# Side-chain swaps in a minibinder against a bacterial DUF2889 protein

The target, a bacterial DUF2889 domain-containing protein (possibly a single domain of it): MVDILCFSRNNATTVEQMDKDTLVSSCRLQDTLMDLLVVIQVKTPDLEITDIQAKISRSSEAEVPDIQTTLKKVIGVRVGPGIKKIVKGLIGKSATERKLVFMIGECCNGIILSFTKQVLNTAPDDWEGEKNFFANMVKNSPRLYNSCAALSSVSPLMEGIEPP

The starting 83-residue minibinder: HFAGFFFGFFFSRNFSPIEVLVIIRAFAVYVKEEYKTKEEREEVYDEVDDIFKNHKKEFEKKQNAYGDFLDDILDLLRFLLEQ

A model of the two together, with the target as the first chain:
């Protein structure tokens, strides 16, 4: 039997720690029509974008002149609430630019989701380990206290924690 | 309902994305301690999922980080509850 592949798309985002203060997030979008790569470098703890690069290895769309200069406008923006709207306003609206904006968004989501290692915490599976983890989080960010039932004054997780 | 309590705090405060992840982790730990059966935990998840999806347009209108990765947050919560 003959199978004919009519379309294929890969969208992969990876985040790597380059050093103790720097994360590198890359998004690669490859399909039958294009091969695009976006890489951002982000400095902790403020999550400031310190570098951005794009590589257009293959595209059916018209080339965007000075795309690297346009991308540099994103340097200094912090990954956080509203970043996708800010990036959209800084870049542009051509077909290629819209895809790059999408891919920058994927890089930023990856940065946020990369903290799942810290949040999932490979610390001990005992209850005291959990309590210590959340006590430390509340100490570093007091507004977390009473943000949900799990972090409230009646929660077993908050036992022994002084209200901030 | 505590799911409504959780939702109200999300809308009433501008939590950072890292703070949101900590809240989700804490919520998962709390739910797993309070509800011991898979069926009970699925009911909690379904309540949270329903609340978020019924208000998805509001998340997107406010153009905050929640609207950009809401589905990923819900997937993380489901994963944690199934551990």
């Amino acid at each position: 039997m003959v199978d004919i592949l009519c379309f294929s798309r890969n969208n992969a985002t990876t985040v790597e720690q380059m050093d103790k203060d720097t994360l590198v997030s890359s998004c690669r979008l490859q399909d039958t029509l294009m091969d695009l790569l976006v890489v951002i470098q982000v400095k902790t703890p403020d999550l400031e974008i310190t570098d951005i690069q794009a590589k257009i290895s293959r595209s059916s769309e018209a080339e965007v002149p000075d795309i690297q200069t346009t991308l540099k406008k994103v340097i200094g923006v912090r990954v956080g609430p509203g970043i996708k709207k800010i990036v959209k306003g800084l870049i542009g609206k051509s077909a290629t630019e819209r895809k790059l904006v999408f891919m920058i968004g994927e890089c930023c989501n990856g940065i946020i989701l990369s903290f799942t290692k810290q949040v999932l915490n490979t610390a001990p599976d005992d209850w005291e380990g959990e309590k210590n983890f959340f006590a430390n989080m509340v100490k570093n960010s007091p507004r977390l206290y009473n943000s949900c039932a799990a972090l409230s004054s009646v929660s077993p997780l908050m036992e022994g924690i002084e209200p901030p | 309902h505590f799911a409504g309590f959780f939702f109200g705090f999300f809308f009433s405060r501008n939590f950072s994305p890292i703070e949101v992840l900590v809240i989700i982790r804490a919520f998962a730990v709390y739910v797993k301690e309070e509800y011991k059966t898979k069926e009970e935990r699925e009911e909690v998840y379904d309540e949270v999922d329903d609340i978020f999806k019924n208000h998805k347009k509001e998340f997107e209108k406010k153009q905050n980080a929640y609207g950009d990765f809401l589905d990923d947050i819900l997937d993380l919560l489901r994963f944690l509850l199934e551990q």

The binder sat mainly on two helices. Helix 2 lay against target Phe115, Val119, Phe134 and Met137 and reached the loop around Arg143 to Leu151. Helix 4 ran from target Pro81 along Ile112 to Leu120. All structures and binding outcomes here are computed predictions, not assay results.

Each mutant was compared with the parent, meaning the best design up to that point. Swaps always refer to binder residues.

## Arg13→Gln + Leu21→Glu

The predicted outcome was a large loss of affinity. In the parent, loop residue Arg13 hydrogen-bonded to the backbone of target Arg143, and Leu21 in helix 2 rested on target Phe115 and Val119. The mutant could not be placed reliably. Burying a carboxylate against those greasy residues is a plausible cause, though the swaps were not separated.

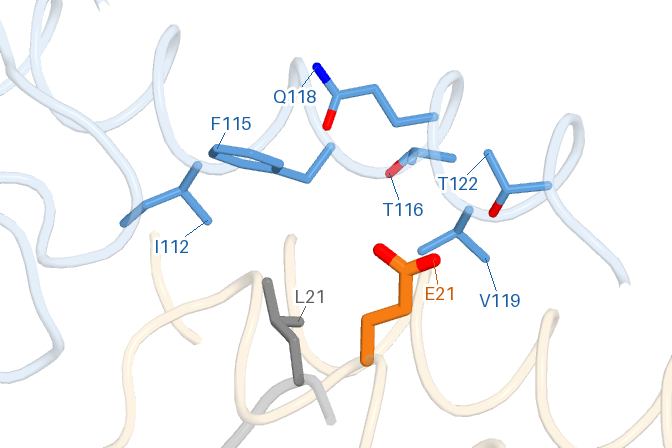
Leu21→Glu near target Phe115 and Val119, with the old side chain gray, the new one orange and target residues blue. The close-ups each come from a single predicted structure, whose polar contacts are dashed; the discussion ignores those that don't recur across predictions.

## Ala65→Ile

With this swap, the binder was expected to track the parent closely. Ala65 in helix 4 touched only target Pro81, while isoleucine also reached Gly80 and Ile112. The extra contact brought no clear benefit, so the parent stayed.

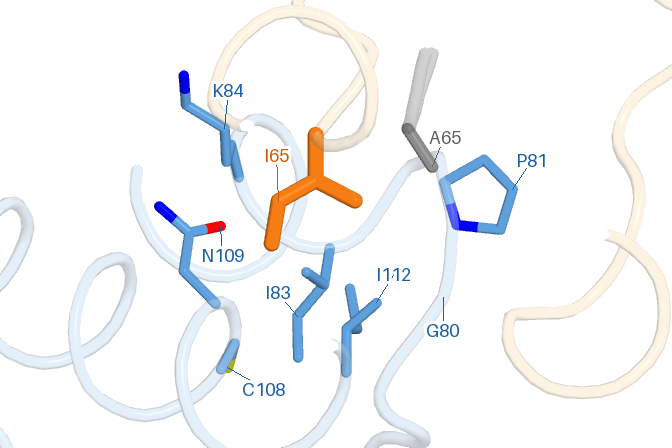
Ala65→Ile beside target Gly80, Pro81 and Ile112.

## Arg13→Lys + Ala26→Ile

This pair was computed to be strongly unfavorable for binding, and no trustworthy complex emerged. Ala26 in helix 2 had fitted against target Phe134 and Leu151, where a branched side chain may not have room. Losing Arg13's hydrogen bond could also have contributed.

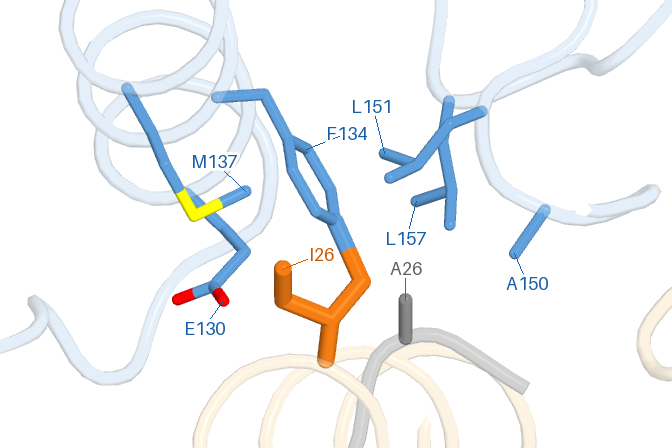
Ala26→Ile near target Phe134 and Leu151.

## Glu19→Asn + Glu33→Asp

The prediction here was a loss of affinity. Glu19 in helix 2 had hydrogen-bonded to target Ser141 and formed a salt bridge with Arg143, while Glu33 lay against target Trp127. Both replacements are shorter, and asparagine cannot form a salt bridge. The mutant's placement was uncertain, so that explanation is only an inference.

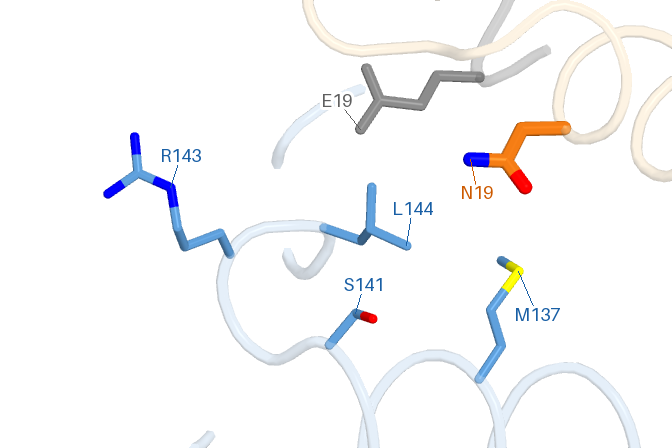
Glu19→Asn near target Ser141 and Arg143.

## Phe9→Ile + Glu33→Met + Phe69→Leu

Carrying these swaps, the binder was predicted to roughly match the parent, which was retained. In helix 1, Ile9 gave up phenylalanine's contact with target Asn146 and Ser147. Met33 kept target Trp127 and added Pro156. Leu69 in helix 4 spread from target Ile112 to Asn109 and Leu113 as well. Gains and losses may have cancelled.

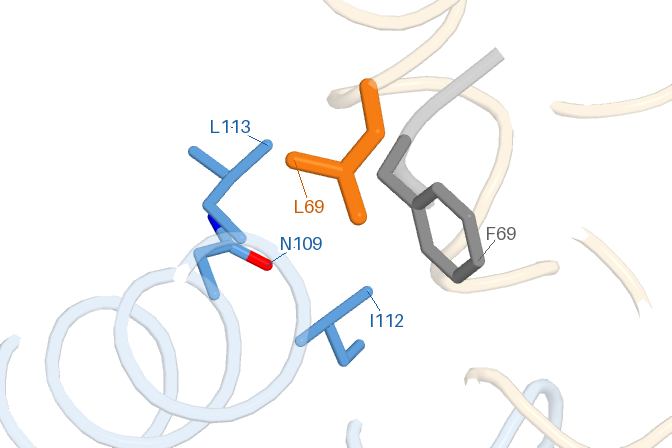
Phe69→Leu against target Asn109, Ile112 and Leu113.

## Ala65→Ile + Phe69→Leu

Together these were computed to be favorable for binding, and the mutant became the parent. Where alanine had only met target Pro81, Ile65 now also nestled against Ile83, Lys84, Cys108, Asn109 and Ile112, with a main-chain hydrogen bond to Pro81. Leu69 again covered target Asn109, Ile112 and Leu113.

Ile65 alone had been neutral. My reading is that removing the ring one helical turn away let it settle deeper.

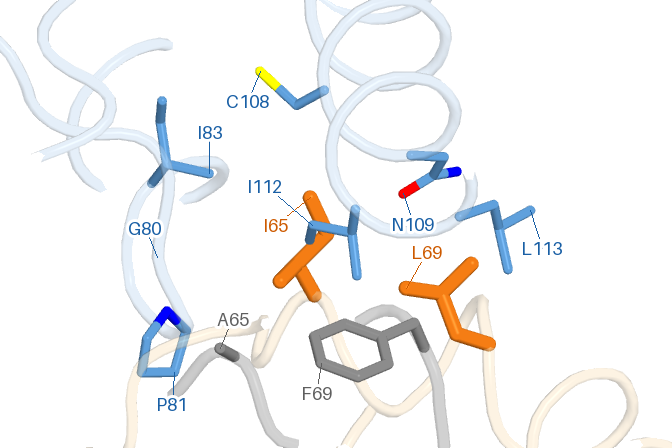
Ala65→Ile + Phe69→Leu among target Pro81, Ile83, Cys108, Asn109, Ile112 and Leu113.

## Arg25→Met + Leu80→Asn

The modelled result was a drop in affinity. Arg25 in helix 2 had laid its chain across target Val119 and Phe134 and paired its charge with Glu130. Methionine kept that nonpolar packing but lost the salt bridge. Asn80 in helix 4 still touched target Leu120, now with a polar group. Either change could explain the drop.

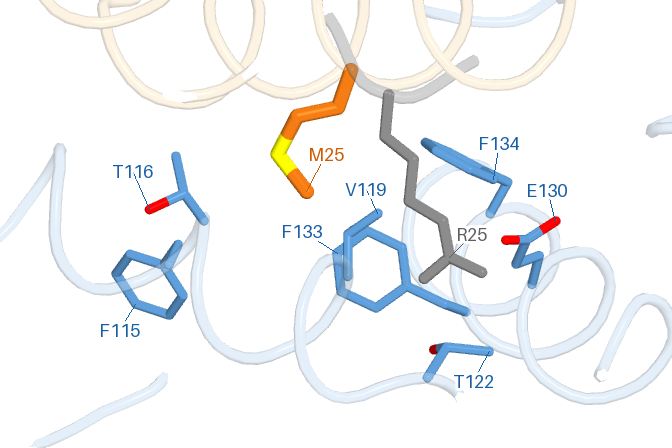
Arg25→Met near target Val119, Glu130 and Phe134.

## Val22→Ala + Ile65→Val

With both swaps included, the binder was expected to underperform the parent. Ala22 in helix 2 hardly reached target Phe134 and Met137, which valine had packed against. Val65 kept the hydrogen bond to target Pro81 but let go of Ile83, Cys108 and Asn109. Both trims probably left nonpolar space unfilled.

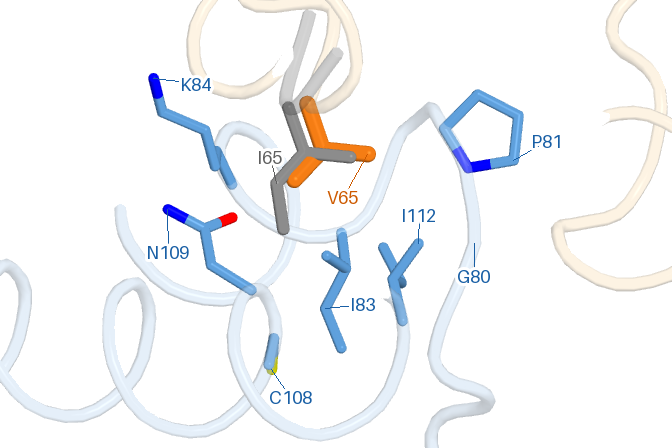
Ile65→Val near target Pro81, Ile83, Cys108 and Asn109.

## Leu76→Phe

This swap was predicted to favor binding and was carried forward. Leu76 in helix 4 had contacted only target Leu120, whereas phenylalanine spanned Thr116, Val119 and Leu120. As the only change, it gets the credit, most likely because the broad ring buried more of that largely nonpolar helix face.

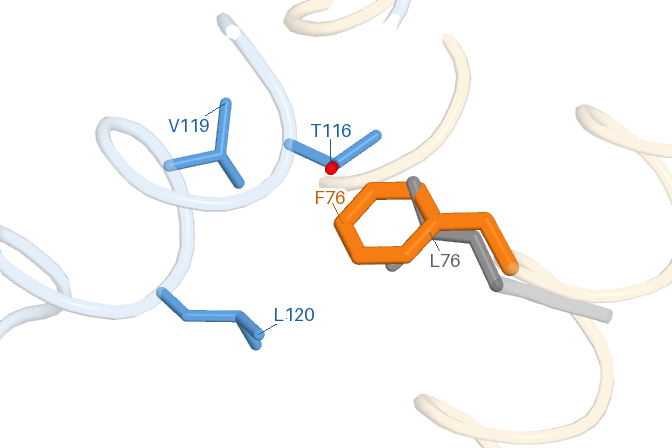
Leu76→Phe against target Thr116, Val119 and Leu120.

## Phe6→Gln + Val22→Ile

The predicted outcome was a gain of affinity, and both swaps joined the parent. Ile22 kept target Phe134 and Met137 and extended to Val119 and Phe133. In the N-terminal loop, Phe6 had spread over target Asn146 to Ala149 and Ser152, while glutamine retained just Cys148. Better filling at position 22 is the tempting explanation, but neither swap was tried alone.

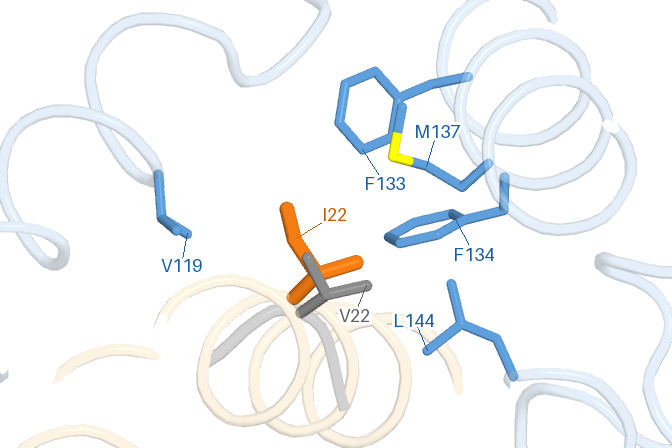
Val22→Ile among target Val119, Phe133, Phe134 and Met137.

## Phe10→Met

With methionine here, the binder was expected to fall short of the parent. Phe10 in helix 1 had leaned on target Ser147, which Met10 only grazed, and binder Pro17 slipped off target Phe115. The rigid ring may have helped hold this part of the binder in position.

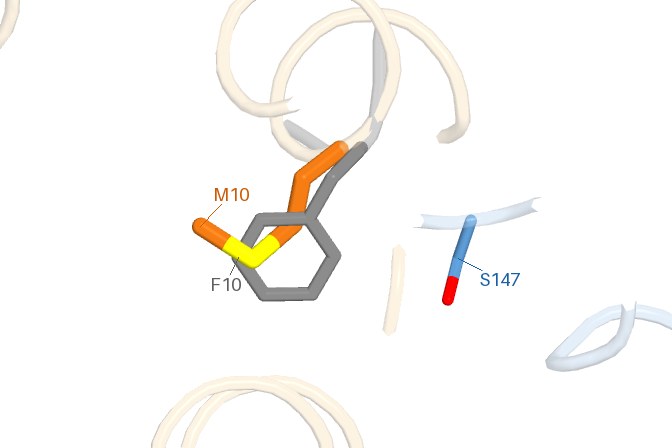
Phe10→Met near target Ser147.

## Ser16→Gly + Gln63→Asp + Phe76→Leu

This set was computed to be very unfavorable for binding. Leu76 fell back to target Leu120 alone, undoing the earlier gain. Ser16 had made no lasting target contact, and glycine only brushed target Arg143, but it may have loosened the loop entering helix 2. Asp63, in the loop before helix 4, kept target Lys85 and added a salt bridge to Lys88, which did not rescue the mutant.

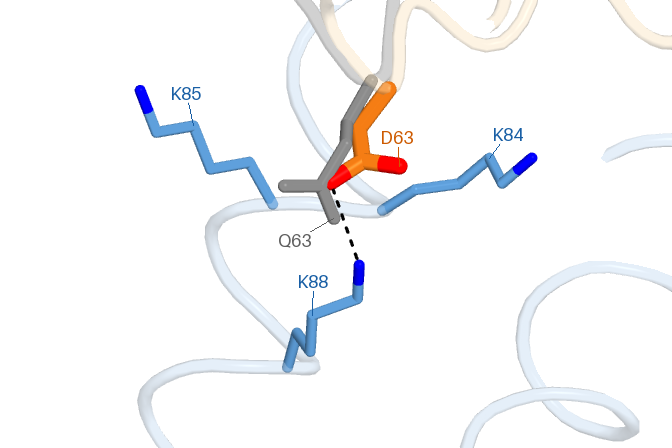
Gln63→Asp near target Lys85 and Lys88.

## Phe2→Ser + Ala26→Val

The calculation pointed to a loss of affinity. Phe2, near the N-terminus, had only skimmed target Ala149, and serine made no stable contact. Val26 added target Ala150 to Phe134 and Leu151, but binder Ile22 lost its hold on Phe134. Along with the Ile26 mutant, this suggests crowding, although both carried a second swap.

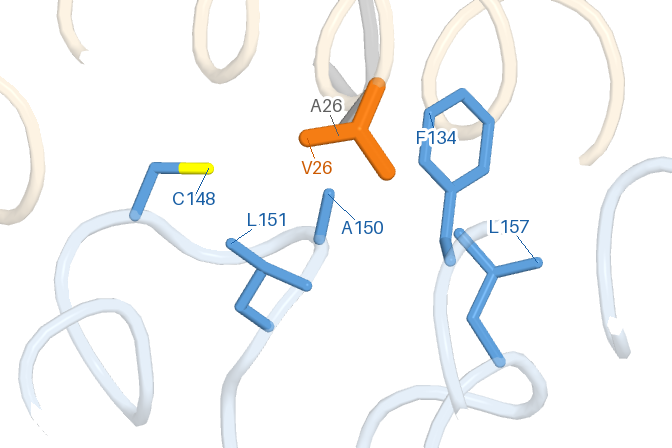
Ala26→Val near target Phe134, Ala150 and Leu151.

## Tyr66→Lys

With this swap in place, the binder was predicted to trail the parent badly. Tyr66 in helix 4 had packed on target Pro81, which lysine scarcely touched. Binder Pro17 also lost target Leu47 and Phe115, and binder Phe27 lost target Cys148. Aromatic rings pack well on proline, and these wider losses suggest the ring also braced the interface.

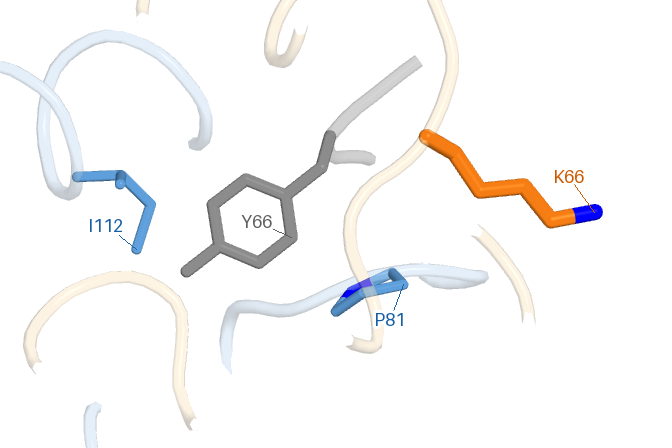
Tyr66→Lys near target Pro81 and Ile112.

## Phe7→Leu + Tyr66→Gln

This pair was modelled as strongly unfavorable for binding. Leu7 in helix 1 dropped phenylalanine's contact with target Cys148. Gln66, like lysine, made only glancing contact with target Pro81, and binder Pro17 again left target Leu47 and Phe115. Seeing this with a neutral side chain suggests the missing ring mattered more than lysine's charge.

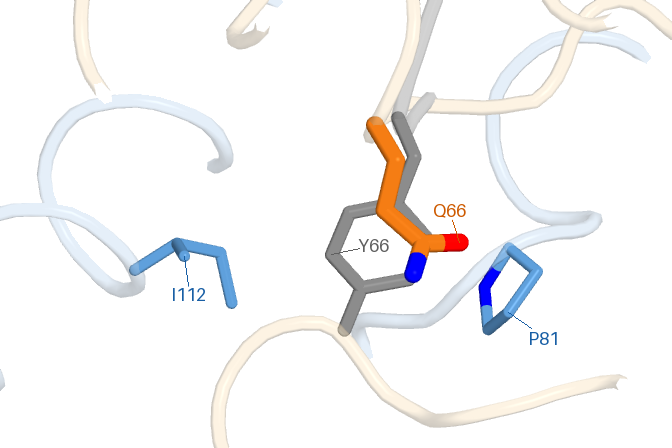
Tyr66→Gln near target Pro81 and Ile112.

## Ile18→Leu + Gln63→Asp + Ile73→Phe

The predicted result was higher affinity, making this the new parent. Leu18 in helix 2 sat on target Phe115 as isoleucine had. Asp63 kept target Lys85 and again paired with Lys88. In helix 4, Phe73 reached target Ile112, where isoleucine had lacked a consistent contact. Charge pairing and extra burial could both have helped, but their shares are unknown, and Asp63 had also appeared in a much poorer mutant.

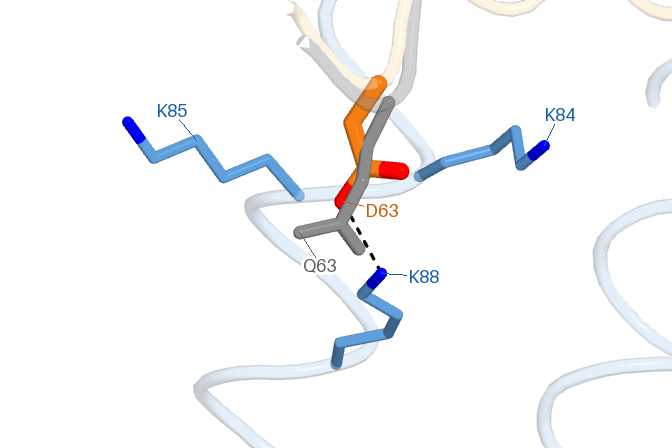
Gln63→Asp beside target Lys84, Lys85 and Lys88.

## Arg13→Gln + Asn14→Gly + Leu69→Asn

Carrying these, the binder was expected to bind less well than the parent. Arg13 no longer had a dependable target contact, and glutamine only brushed target Arg143. Gly14 preserved asparagine's backbone hydrogen bond to that same residue. The clearest change was polar Asn69 pulling back from target Asn109, Ile112 and Leu113, making it the likeliest culprit.

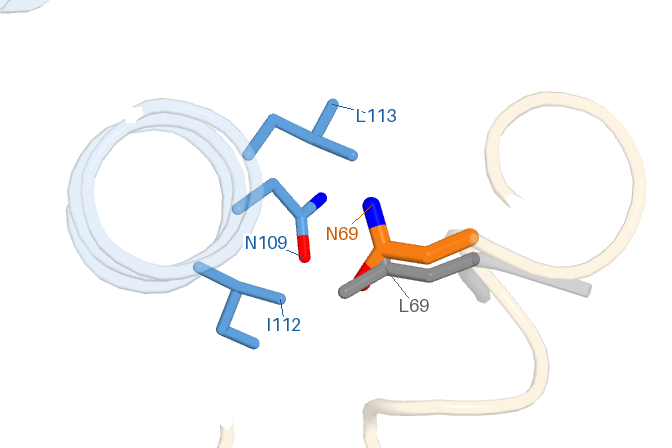
Leu69→Asn near target Asn109, Ile112 and Leu113.

## Phe9→Trp + Tyr30→Trp

These were computed to be about neutral for binding and were not kept. Trp9 held target Asn146 and Ser147 more loosely than phenylalanine had. Trp30 in helix 2 retained target Ala149 and Ala150 but lost Ser155 and Pro156. New contacts elsewhere, including a salt bridge from binder Asp63 to target Lys84, may have compensated.

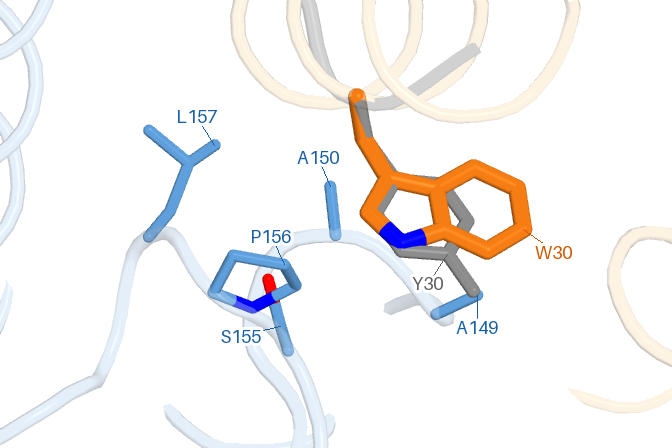
Tyr30→Trp near target Ala149, Ala150, Ser155 and Pro156.

## The best design

The best design carried Phe6→Gln + Ile18→Leu + Val22→Ile + Gln63→Asp + Ala65→Ile + Phe69→Leu + Ile73→Phe + Leu76→Phe. It was predicted to bind far better than the start, with a confidently modelled interface.

Its sequence: HFAGFQFGFFFSRNFSPLEVLIIIRAFAVYVKEEYKTKEEREEVYDEVDDIFKNHKKEFEKKDNIYGDLLDDFLDFLRFLLEQ

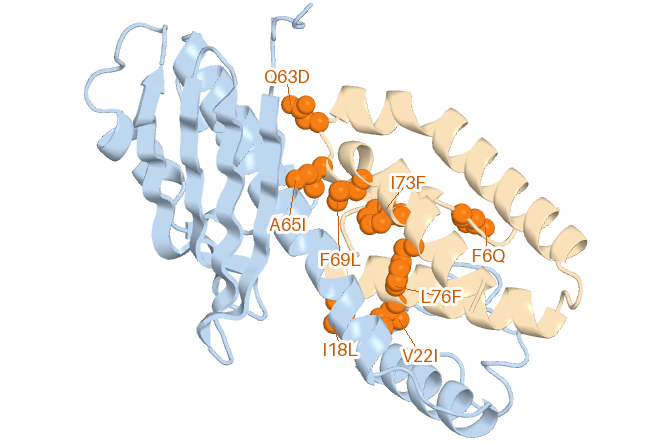
The whole final complex, with the target pale blue, the binder pale orange and side chains that differ from the start as orange spheres.

## What this target wants

The predictions favored a well-fitted hydrophobic face on binder helix 4: Ile65 together with Leu69 around target Ile112, Tyr66 on target Pro81, and Phe76 across target Thr116, Val119 and Leu120. Phe73 came with an improved mutant too. Single swaps supported the aromatic rings at binder positions 66 and 76, and at position 10 in helix 1.

On helix 2, the favored pattern was nonpolar Leu21 and Ile22 against the target's Phe115 and Phe133/Phe134 patches, with a small Ala26 beside target Leu151. Around that core, binder Glu19, Arg25 and Asp63 met opposite charges on target Arg143, Glu130 and Lys88. These preferences are less certain because they came from combined swaps.

The predictions argued against flexible polar replacements for binder Tyr66 and, more tentatively, against polar groups at 21 or 69, shrinking 22 or 65, enlarging 26, and removing the charges at 19 or 25. Extra bulk was favored only where the target seemed to have room for it.